Q: A methionine sits amid the helical surface that this nanobody covers on NarL, a bacterial nitrate/nitrite response regulator. How does the binder meet it?

The target sequence is MATRPGSIDELTPREMDVLRLLGQGLPNRQIAARLDINERTVKYHVSAILAKLEASNRTEAIMRAIERGLITLEG

The starting nanobody is EVQLVESGGGLVQAGESLRLSCAASGSLSNIKFTGWYRQPPGKQREGVAAILNNGLPLYAESVKGRFAISKANAKNTVYLQMNSLRPEDTAVYYCKVVDTNGSYWGQGTQVTVSS

This is the structural model for those sequences.
């Protein structure tokens, strides 16, 4: 099934993993280490997250994610 | 009713600093974040900085190292210190607060940086 252009409804499970770590303030290198993937793959996921959340930058993406209830700031 | 009031905007020369304030009035419950957005002339509003409920500051890459966000614990007030301002920082700056009940925007404050 082809993906829908412009859809923001569904982040993949891996994109959700990355988004949660972005919300913890981790830089891409540390996200890569935490998920046991390379940094280039993390950058790819971040780009997809930005597109799906229609955010201009990762700070805006994190704000939108929290506002929409996609992630929480659990201590 | 919750109201957010931004202040501290103005006209400054490139290289100068401004400190924006976002003061909340009314009943806020368990703030998730306070964020600053800006809308440059003729462009869409964009995220600039945020401070999360755990105190973590976040910055857009374009302002990292020049802007600093902080909060005054007792005053329901968040500050954006803007140093080394450039003409491209010219925009209306908006404060946004998100809590357990919803999201709230301020009216905006104009920042104009001339060369």
């Amino acid at each position: 099934m082809a993906t829908r252009p412009g859809s923001i409804d569904e982040l993949t499970p891996r994109e959700m993993d990355v988004l949660r770590l972005l919300g913890q303030g981790l830089p891409n290198r540390q996200i890569a280490a935490r998920l046991d993937i390379n940094e280039r793959t993390v950058k790819y996921h971040v780009s997809a997250i930005l597109a799906k959340l229609e955010a201009s930058n990762r700070t805006e993406a994190i704000m939108r994610a929290i506002e929409r209830g996609l992630i929480t700031l659990e201590g | 009713e919750v109201q957010l009031v931004e202040s501290g905007g103005g006209l400054v020369q490139a290289g100068e600093s401004l400190r924006l304030s976002c003061a909340a009035s009314g009943s806020l419950s368990n703030i998730k974040f306070t964020g600053w957005y800006r809308q440059p002339p003729g462009k869409q509003r964009e995220g600039v900085a945020a401070i999360l409920n755990n105190g973590l500051p976040l910055y857009a890459e374009s302002v990292k190292g020049r802007f600093a966000i902080s909060k005054a614990n007792a005053k329901n007030t968040v500050y954006l210190q803007m140093n080394s301002l450039r003409p491209e920082d010219t925009a209306v700056y908006y404060c946004k607060v998100v809590d357990t009940n919803g999201s709230y925007w301020g009216q905006g404050t104009q920042v104009t940086v001339s060369s």

A: Residues are numbered sequentially along each chain, not by an antibody scheme. That methionine, target M63, is enclosed by the binder's F33, Y37 and A50. The binder's CDR2 leucines reach target Q24, G25, T59, I62 and L73, while its CDR3 meets target E67. All structures and all shifts in binding here come from computation, with no measurement to confirm them.

Q: With the starting design as the reference, what does A50K do?

A: The predicted effect is strongly negative. The binder's A50, in CDR2, rests against target M63, and with lysine no reliable pose emerges. A long, charged side chain probably cannot fit where a methyl group sits.

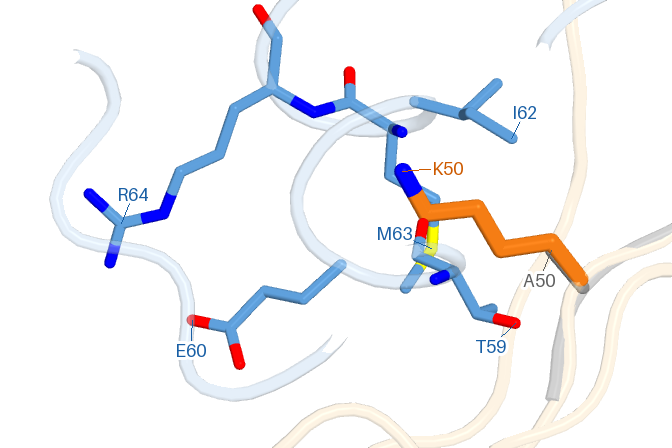
A50K is laid onto the earlier pose near target T59, I62 and M63, with the old side chain gray, the new one orange and target residues blue. Here and below, any dashes link polar atoms that lie close in one sampled model; a bond that most other predictions lack is treated as absent in the text.

Q: What about A50G with Y59N?

A: This mutant is expected to be a weaker binder. Glycine only grazes target T59 and M63, so the missing methyl may leave a gap. Binder position 59 keeps its backbone hydrogen bond to target T59. Elsewhere, the binder's F33 gains target E67 and its Y37 loses target E60.

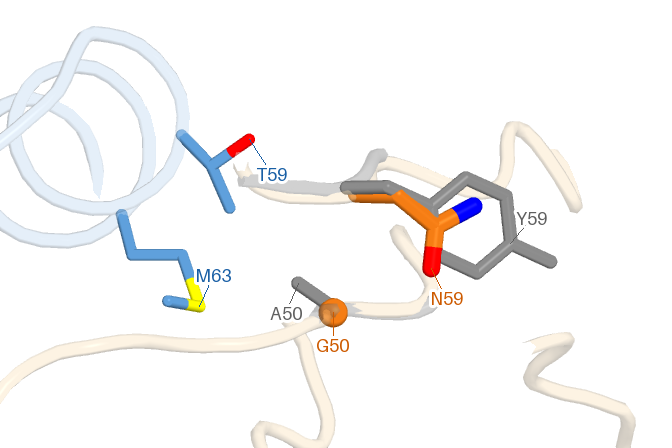
A50G and Y59N are shown with target T59 and M63.

Q: And K32E, F33Q and Y59L together?

A: They are heavily disfavored by the calculation, which finds no dependable pose. In the reference's CDR1, K32 lies against target I66, and F33 covers both M63 and I66. Putting polar glutamine over that greasy patch is a plausible cause, though the charge reversal and Y59L may contribute.

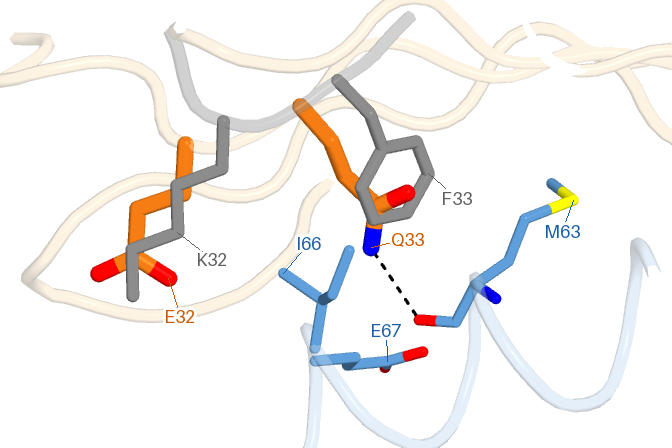
F33Q and K32E appear beside target M63, I66 and E67.

Q: How does the combination of F33L, L56V and Y59S fare?

A: It is predicted to bind more weakly. Leucine still covers target M63 and I66, and serine retains the backbone bond to target T59. The visible loss is at binder position 56, where valine seems too short to reach target Q24 and G25 as leucine does.

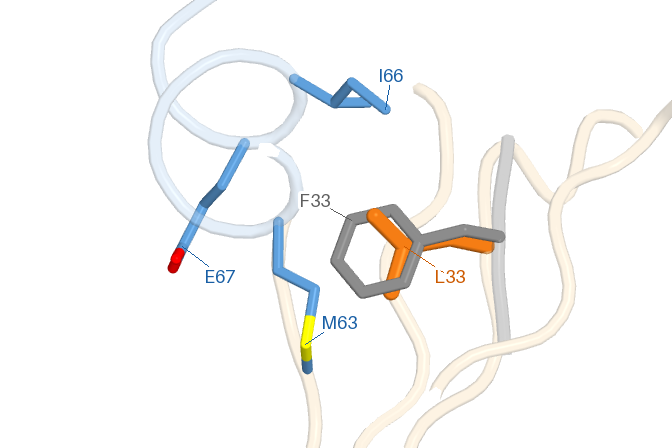
F33L is shown with target M63, I66 and E67.

Q: What comes of I31V with T34S?

A: The pair brings a predicted gain and becomes the reference. Each mutation trims a carbon from a CDR1 side chain, but neither position holds a steady target contact before or after, so contacts do not explain the result. An indirect effect on the neighboring F33 is conceivable.

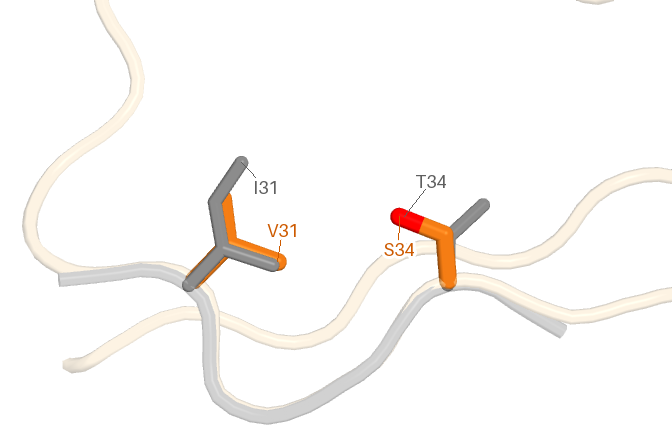
I31V and T34S are shown, with no target residue close enough to draw.

Q: On that background, what do K32V and F33Y do?

A: A large predicted loss follows, with no trustworthy pose. Tyrosine adds a hydroxyl to the ring covering target M63 and I66, where it may lack room or a partner. Valine also removes the long lysine chain lying against I66, so either mutation could be responsible.

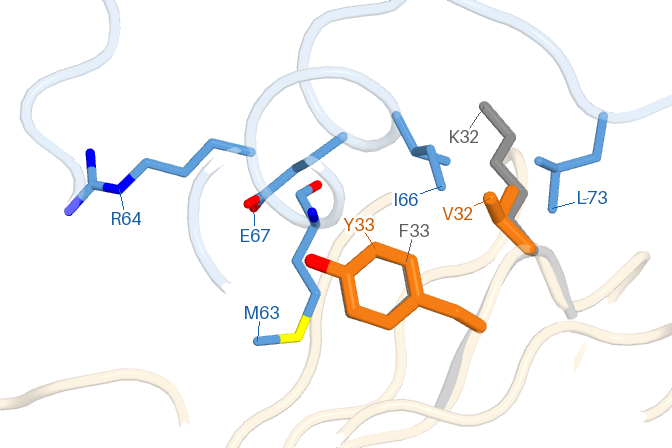
F33Y and K32V are laid onto the earlier pose near target M63, I66 and E67.

Q: What happens with F33K, L52Y and N53M?

A: This mutant is expected to be a far weaker binder, and it docks differently. K33 abandons target M63 and I66 for a salt bridge with target D9. Binder positions 52 and 53 both leave target L73, with tyrosine landing on target A51 and methionine finding no lasting partner. The original hydrophobic surface apparently no longer suits this face of the binder.

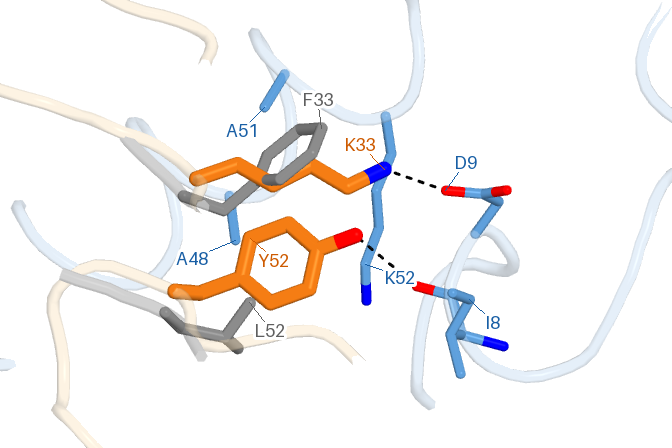
L52Y and F33K are shown near target D9 and A51, with the old binder laid onto the new pose.

Q: How about L58V, T100I and S103A?

A: The predicted effect is negative. Valine in CDR2 keeps target I62 but loses T59, while alanine in CDR3 gives up serine's hydrogen bond to target E67. Binder position 100 makes no steady contact either way. The binder's L52 picks up target I62, apparently too little to compensate.

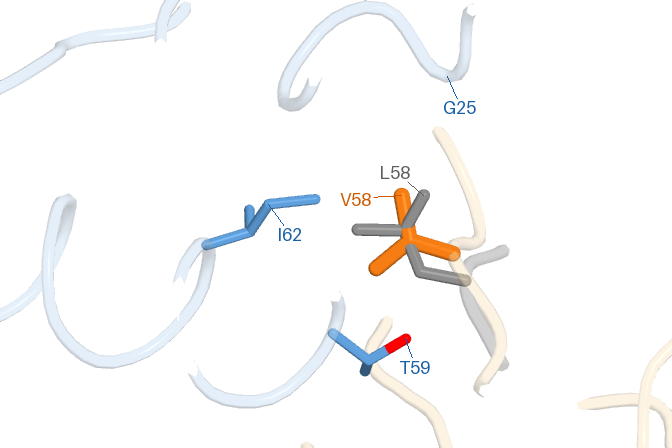
L58V is shown with target G25, T59 and I62.

Q: And N54R with L58T?

A: The calculation disfavors this pair. Arginine reaches target E74 and G75, where asparagine only brushes E74. Threonine touches and hydrogen bonds to target T59 but loses I62. The new contacts may be worth less than leucine's hydrophobic bridge between those two residues.

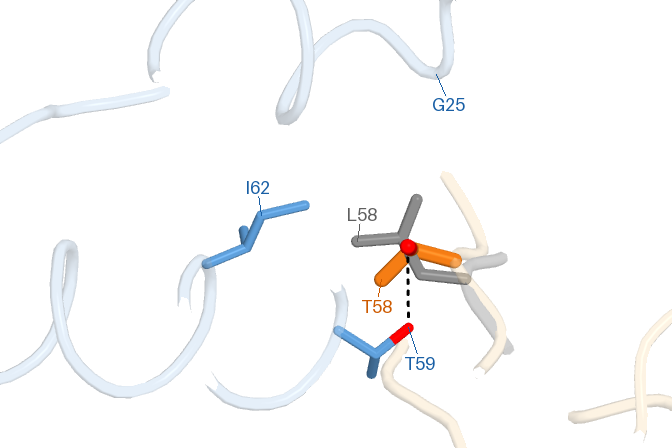
L58T appears beside target G25, T59 and I62.

Q: What does L52F do by itself?

A: It is predicted to bind much more weakly, and no convincing pose is found. The binder's L52 nestles against target L73. Phenylalanine is also hydrophobic, so the trouble is probably shape, with a broad, rigid ring replacing a compact, branched chain.

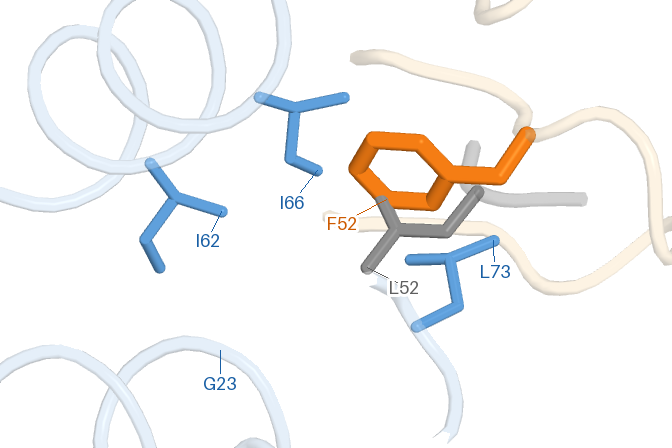
L52F is shown with target G23, I62, I66 and L73.

Q: What about L52R, N54D and Y59D?

A: Together they give a large predicted loss. Arginine keeps contact with target L73 and adds a hydrogen bond to the backbone of target G23, but it brings charge to a nonpolar spot. D54 loses the faint contact with target E74, perhaps through repulsion. D59 preserves the backbone bond to target T59.

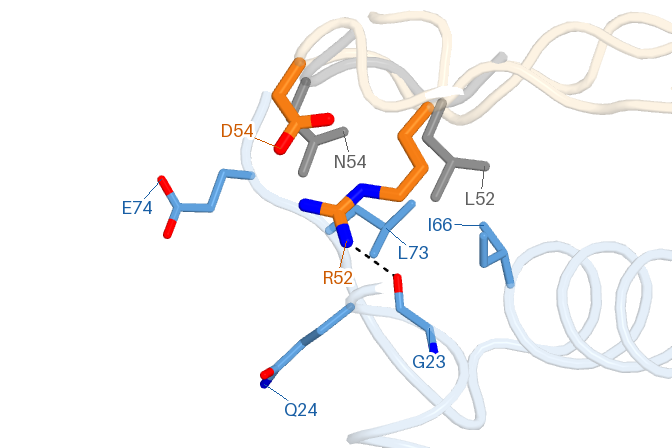
L52R and N54D are shown with target G23, L73 and E74.

Q: How does L56F fare alone?

A: It is strongly disfavored by the calculation. In the reference, L56 leans on target Q24, whereas the ring sits on G25 instead. That modest shift hardly explains so large an effect, though it suggests this target loop accommodates leucine's shape better.

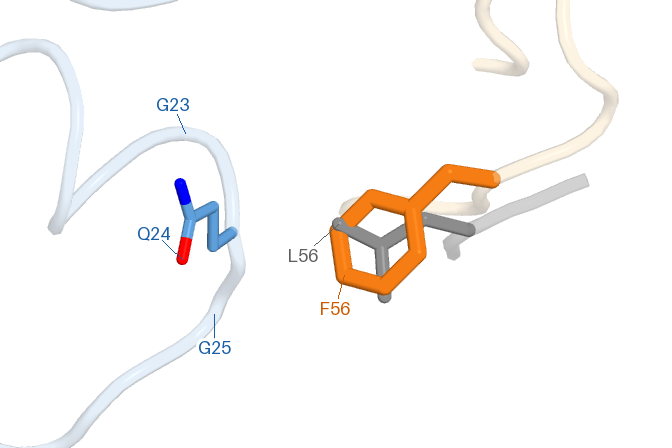
L56F appears beside target G23, Q24 and G25.

Q: And N53S?

A: This mutant is predicted to bind more tightly and takes over as the reference. Asparagine in CDR2 presses against target L73, while serine only skims it. Since contact decreases, the benefit may come from withdrawing a polar amide from a hydrophobic side chain, or from letting the loop settle.

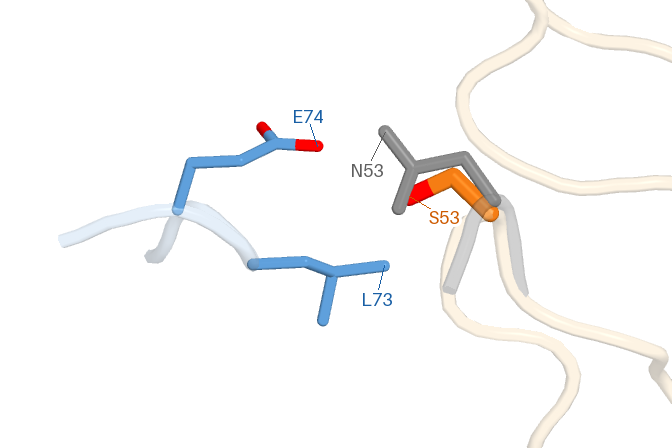
N53S is shown with target L73 and E74.

Q: What follows from K32Y, F33W and L52E?

A: The predicted effect is sharply negative, and the pose shifts. Y32 moves from target I66 to P27, and W33 leaves target M63 and I66 for G23, Q24, G25 and L73. E52 trades target I66 and L73 for a salt bridge with target R58 and a hydrogen bond to T59.

The binder's L58 reaches target M63, but its L56 loses target Q24, and its G47 loses backbone bonds to target N57 and E60. The new pairings apparently cannot replace the original fit.

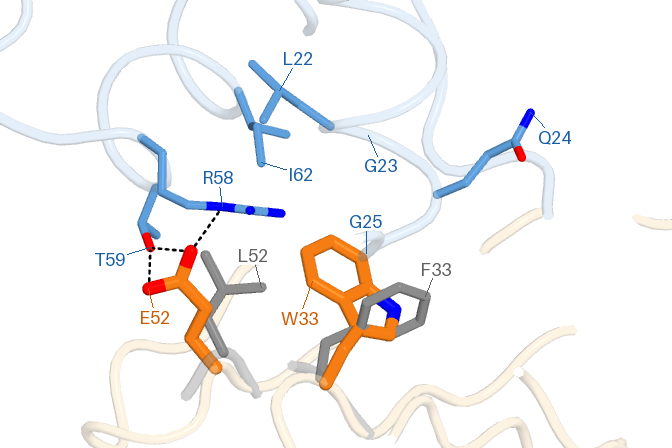
F33W and L52E are shown near target G23, Q24, R58 and T59, with the old binder laid onto the new pose.

Q: What about two serines, A50S and L58S?

A: The result is expected to be a much weaker binder. S50 still touches target M63, now with a polar side chain. S58 hydrogen bonds to target T59 but gives up leucine's packing against T59 and I62. As with threonine there, a hydrogen bond seems a poor exchange for nonpolar contact.

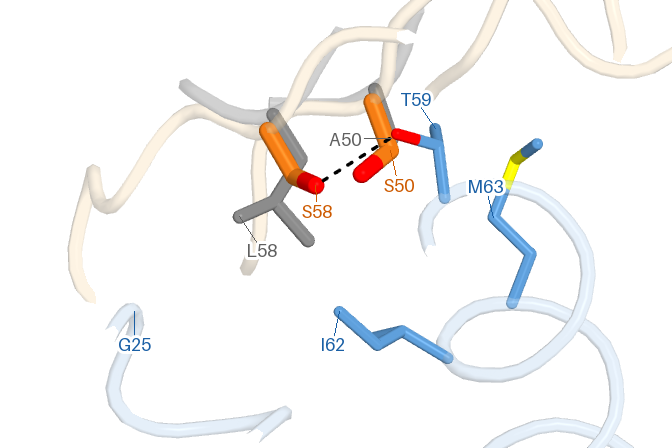
L58S and A50S appear with target T59, I62 and M63.

Q: And A50P with N54L?

A: There is a steep predicted loss, and the complex has no reliable pose. Proline removes a backbone NH and may distort the strand that holds A50 against target M63. The binder's N54 only brushes target L73 in the reference, and leucine's effect there cannot be separated out.

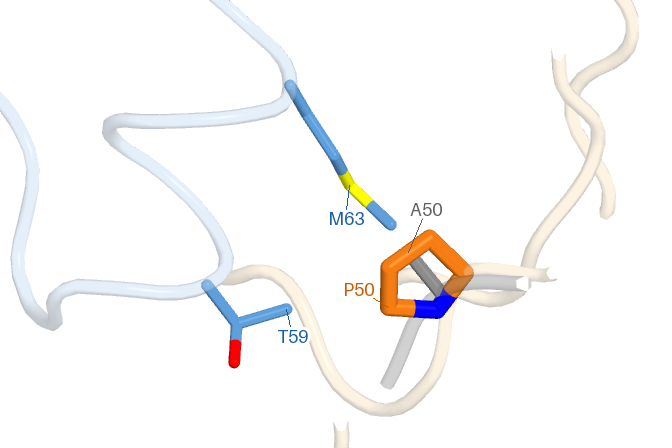
A50P is shown with target T59 and M63.

Q: What do N54T, P57R and V98F do?

A: The calculation favors them, and this mutant becomes the reference. Threonine settles against target L73, which asparagine only brushes. In CDR3, phenylalanine keeps valine's contact with target E67 and extends to I66. Binder position 57 has no steady contact before or after.

The binder's F33 also gains target E67, and its L56 gains target G25. Broader nonpolar coverage is a reasonable explanation, although no single mutation can take the credit.

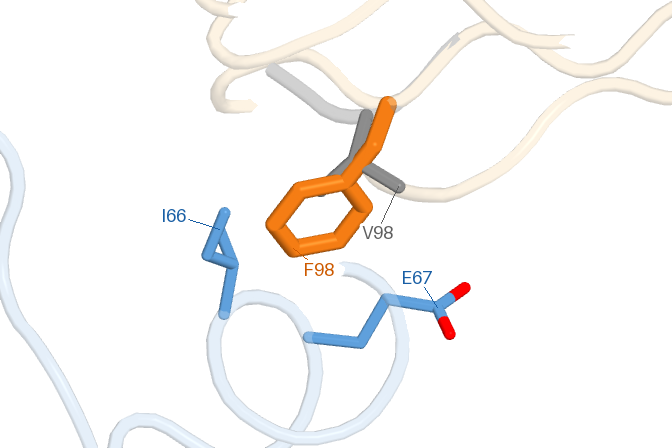
V98F appears beside target I66 and E67.

Q: How about L52R, T54G and L58Q?

A: This mutant is predicted to bind far more weakly. Arginine keeps target I66 and L73 and again bonds to the G23 backbone, while glycine loses threonine's contact with L73. Glutamine holds target I62 and bonds to the backbone of target L22, but loses T59. The binder's K32 gains target L73. The added hydrogen bonds probably do not repay the cost of burying polar groups.

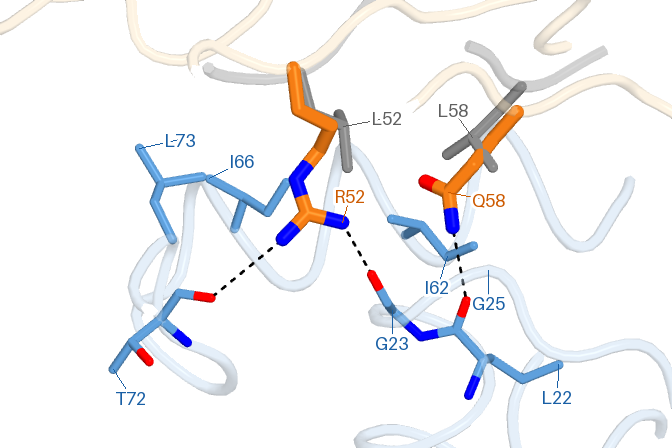
L52R and L58Q are shown with target L22, G23, I62, I66 and L73.

Q: Which design comes out best overall?

A: The one carrying I31V, T34S, N53S, N54T, P57R and V98F. It is expected to be a much stronger binder than the starting nanobody, and its interface is modelled with confidence.

Its sequence is EVQLVESGGGLVQAGESLRLSCAASGSLSNVKFSGWYRQPPGKQREGVAAILSTGLRLYAESVKGRFAISKANAKNTVYLQMNSLRPEDTAVYYCKVFDTNGSYWGQGTQVTVSS

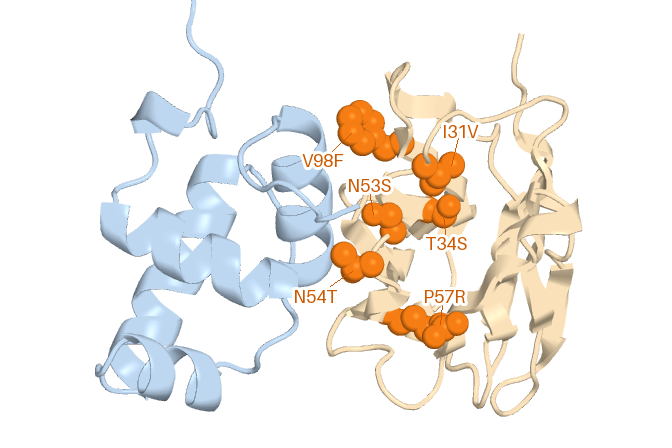
The whole final complex is shown, target pale blue and binder pale orange, with side chains that differ from the start as orange spheres.

Q: What does this target want from a binder?

A: The predictions favor closely fitted nonpolar side chains over target I62, M63, I66 and L73. On the binder, that means F33 and Y37 around M63, with the small A50 beside them. It also means leucines at 52, 56 and 58, facing target I66 and L73, Q24 and G25, and T59 and I62, respectively. Small residues at binder positions 53 and 54 and an aromatic ring at 98 are favored too, though only N53S is assessed alone.

The best design's polar anchors are backbone bonds from binder G47 to target N57 and E60, and from binder Y59 and A60 to target T59. The binder's K96 adds a salt bridge, and its S103 a hydrogen bond, to target E67.

The predictions argue against lysine at binder position 50 and phenylalanine at 52 or 56. With less certainty, because the mutations come in groups, they disfavor replacing F33, other substitutions at 50, and charged or polar residues at 52 and 58, even where these form new hydrogen bonds or salt bridges.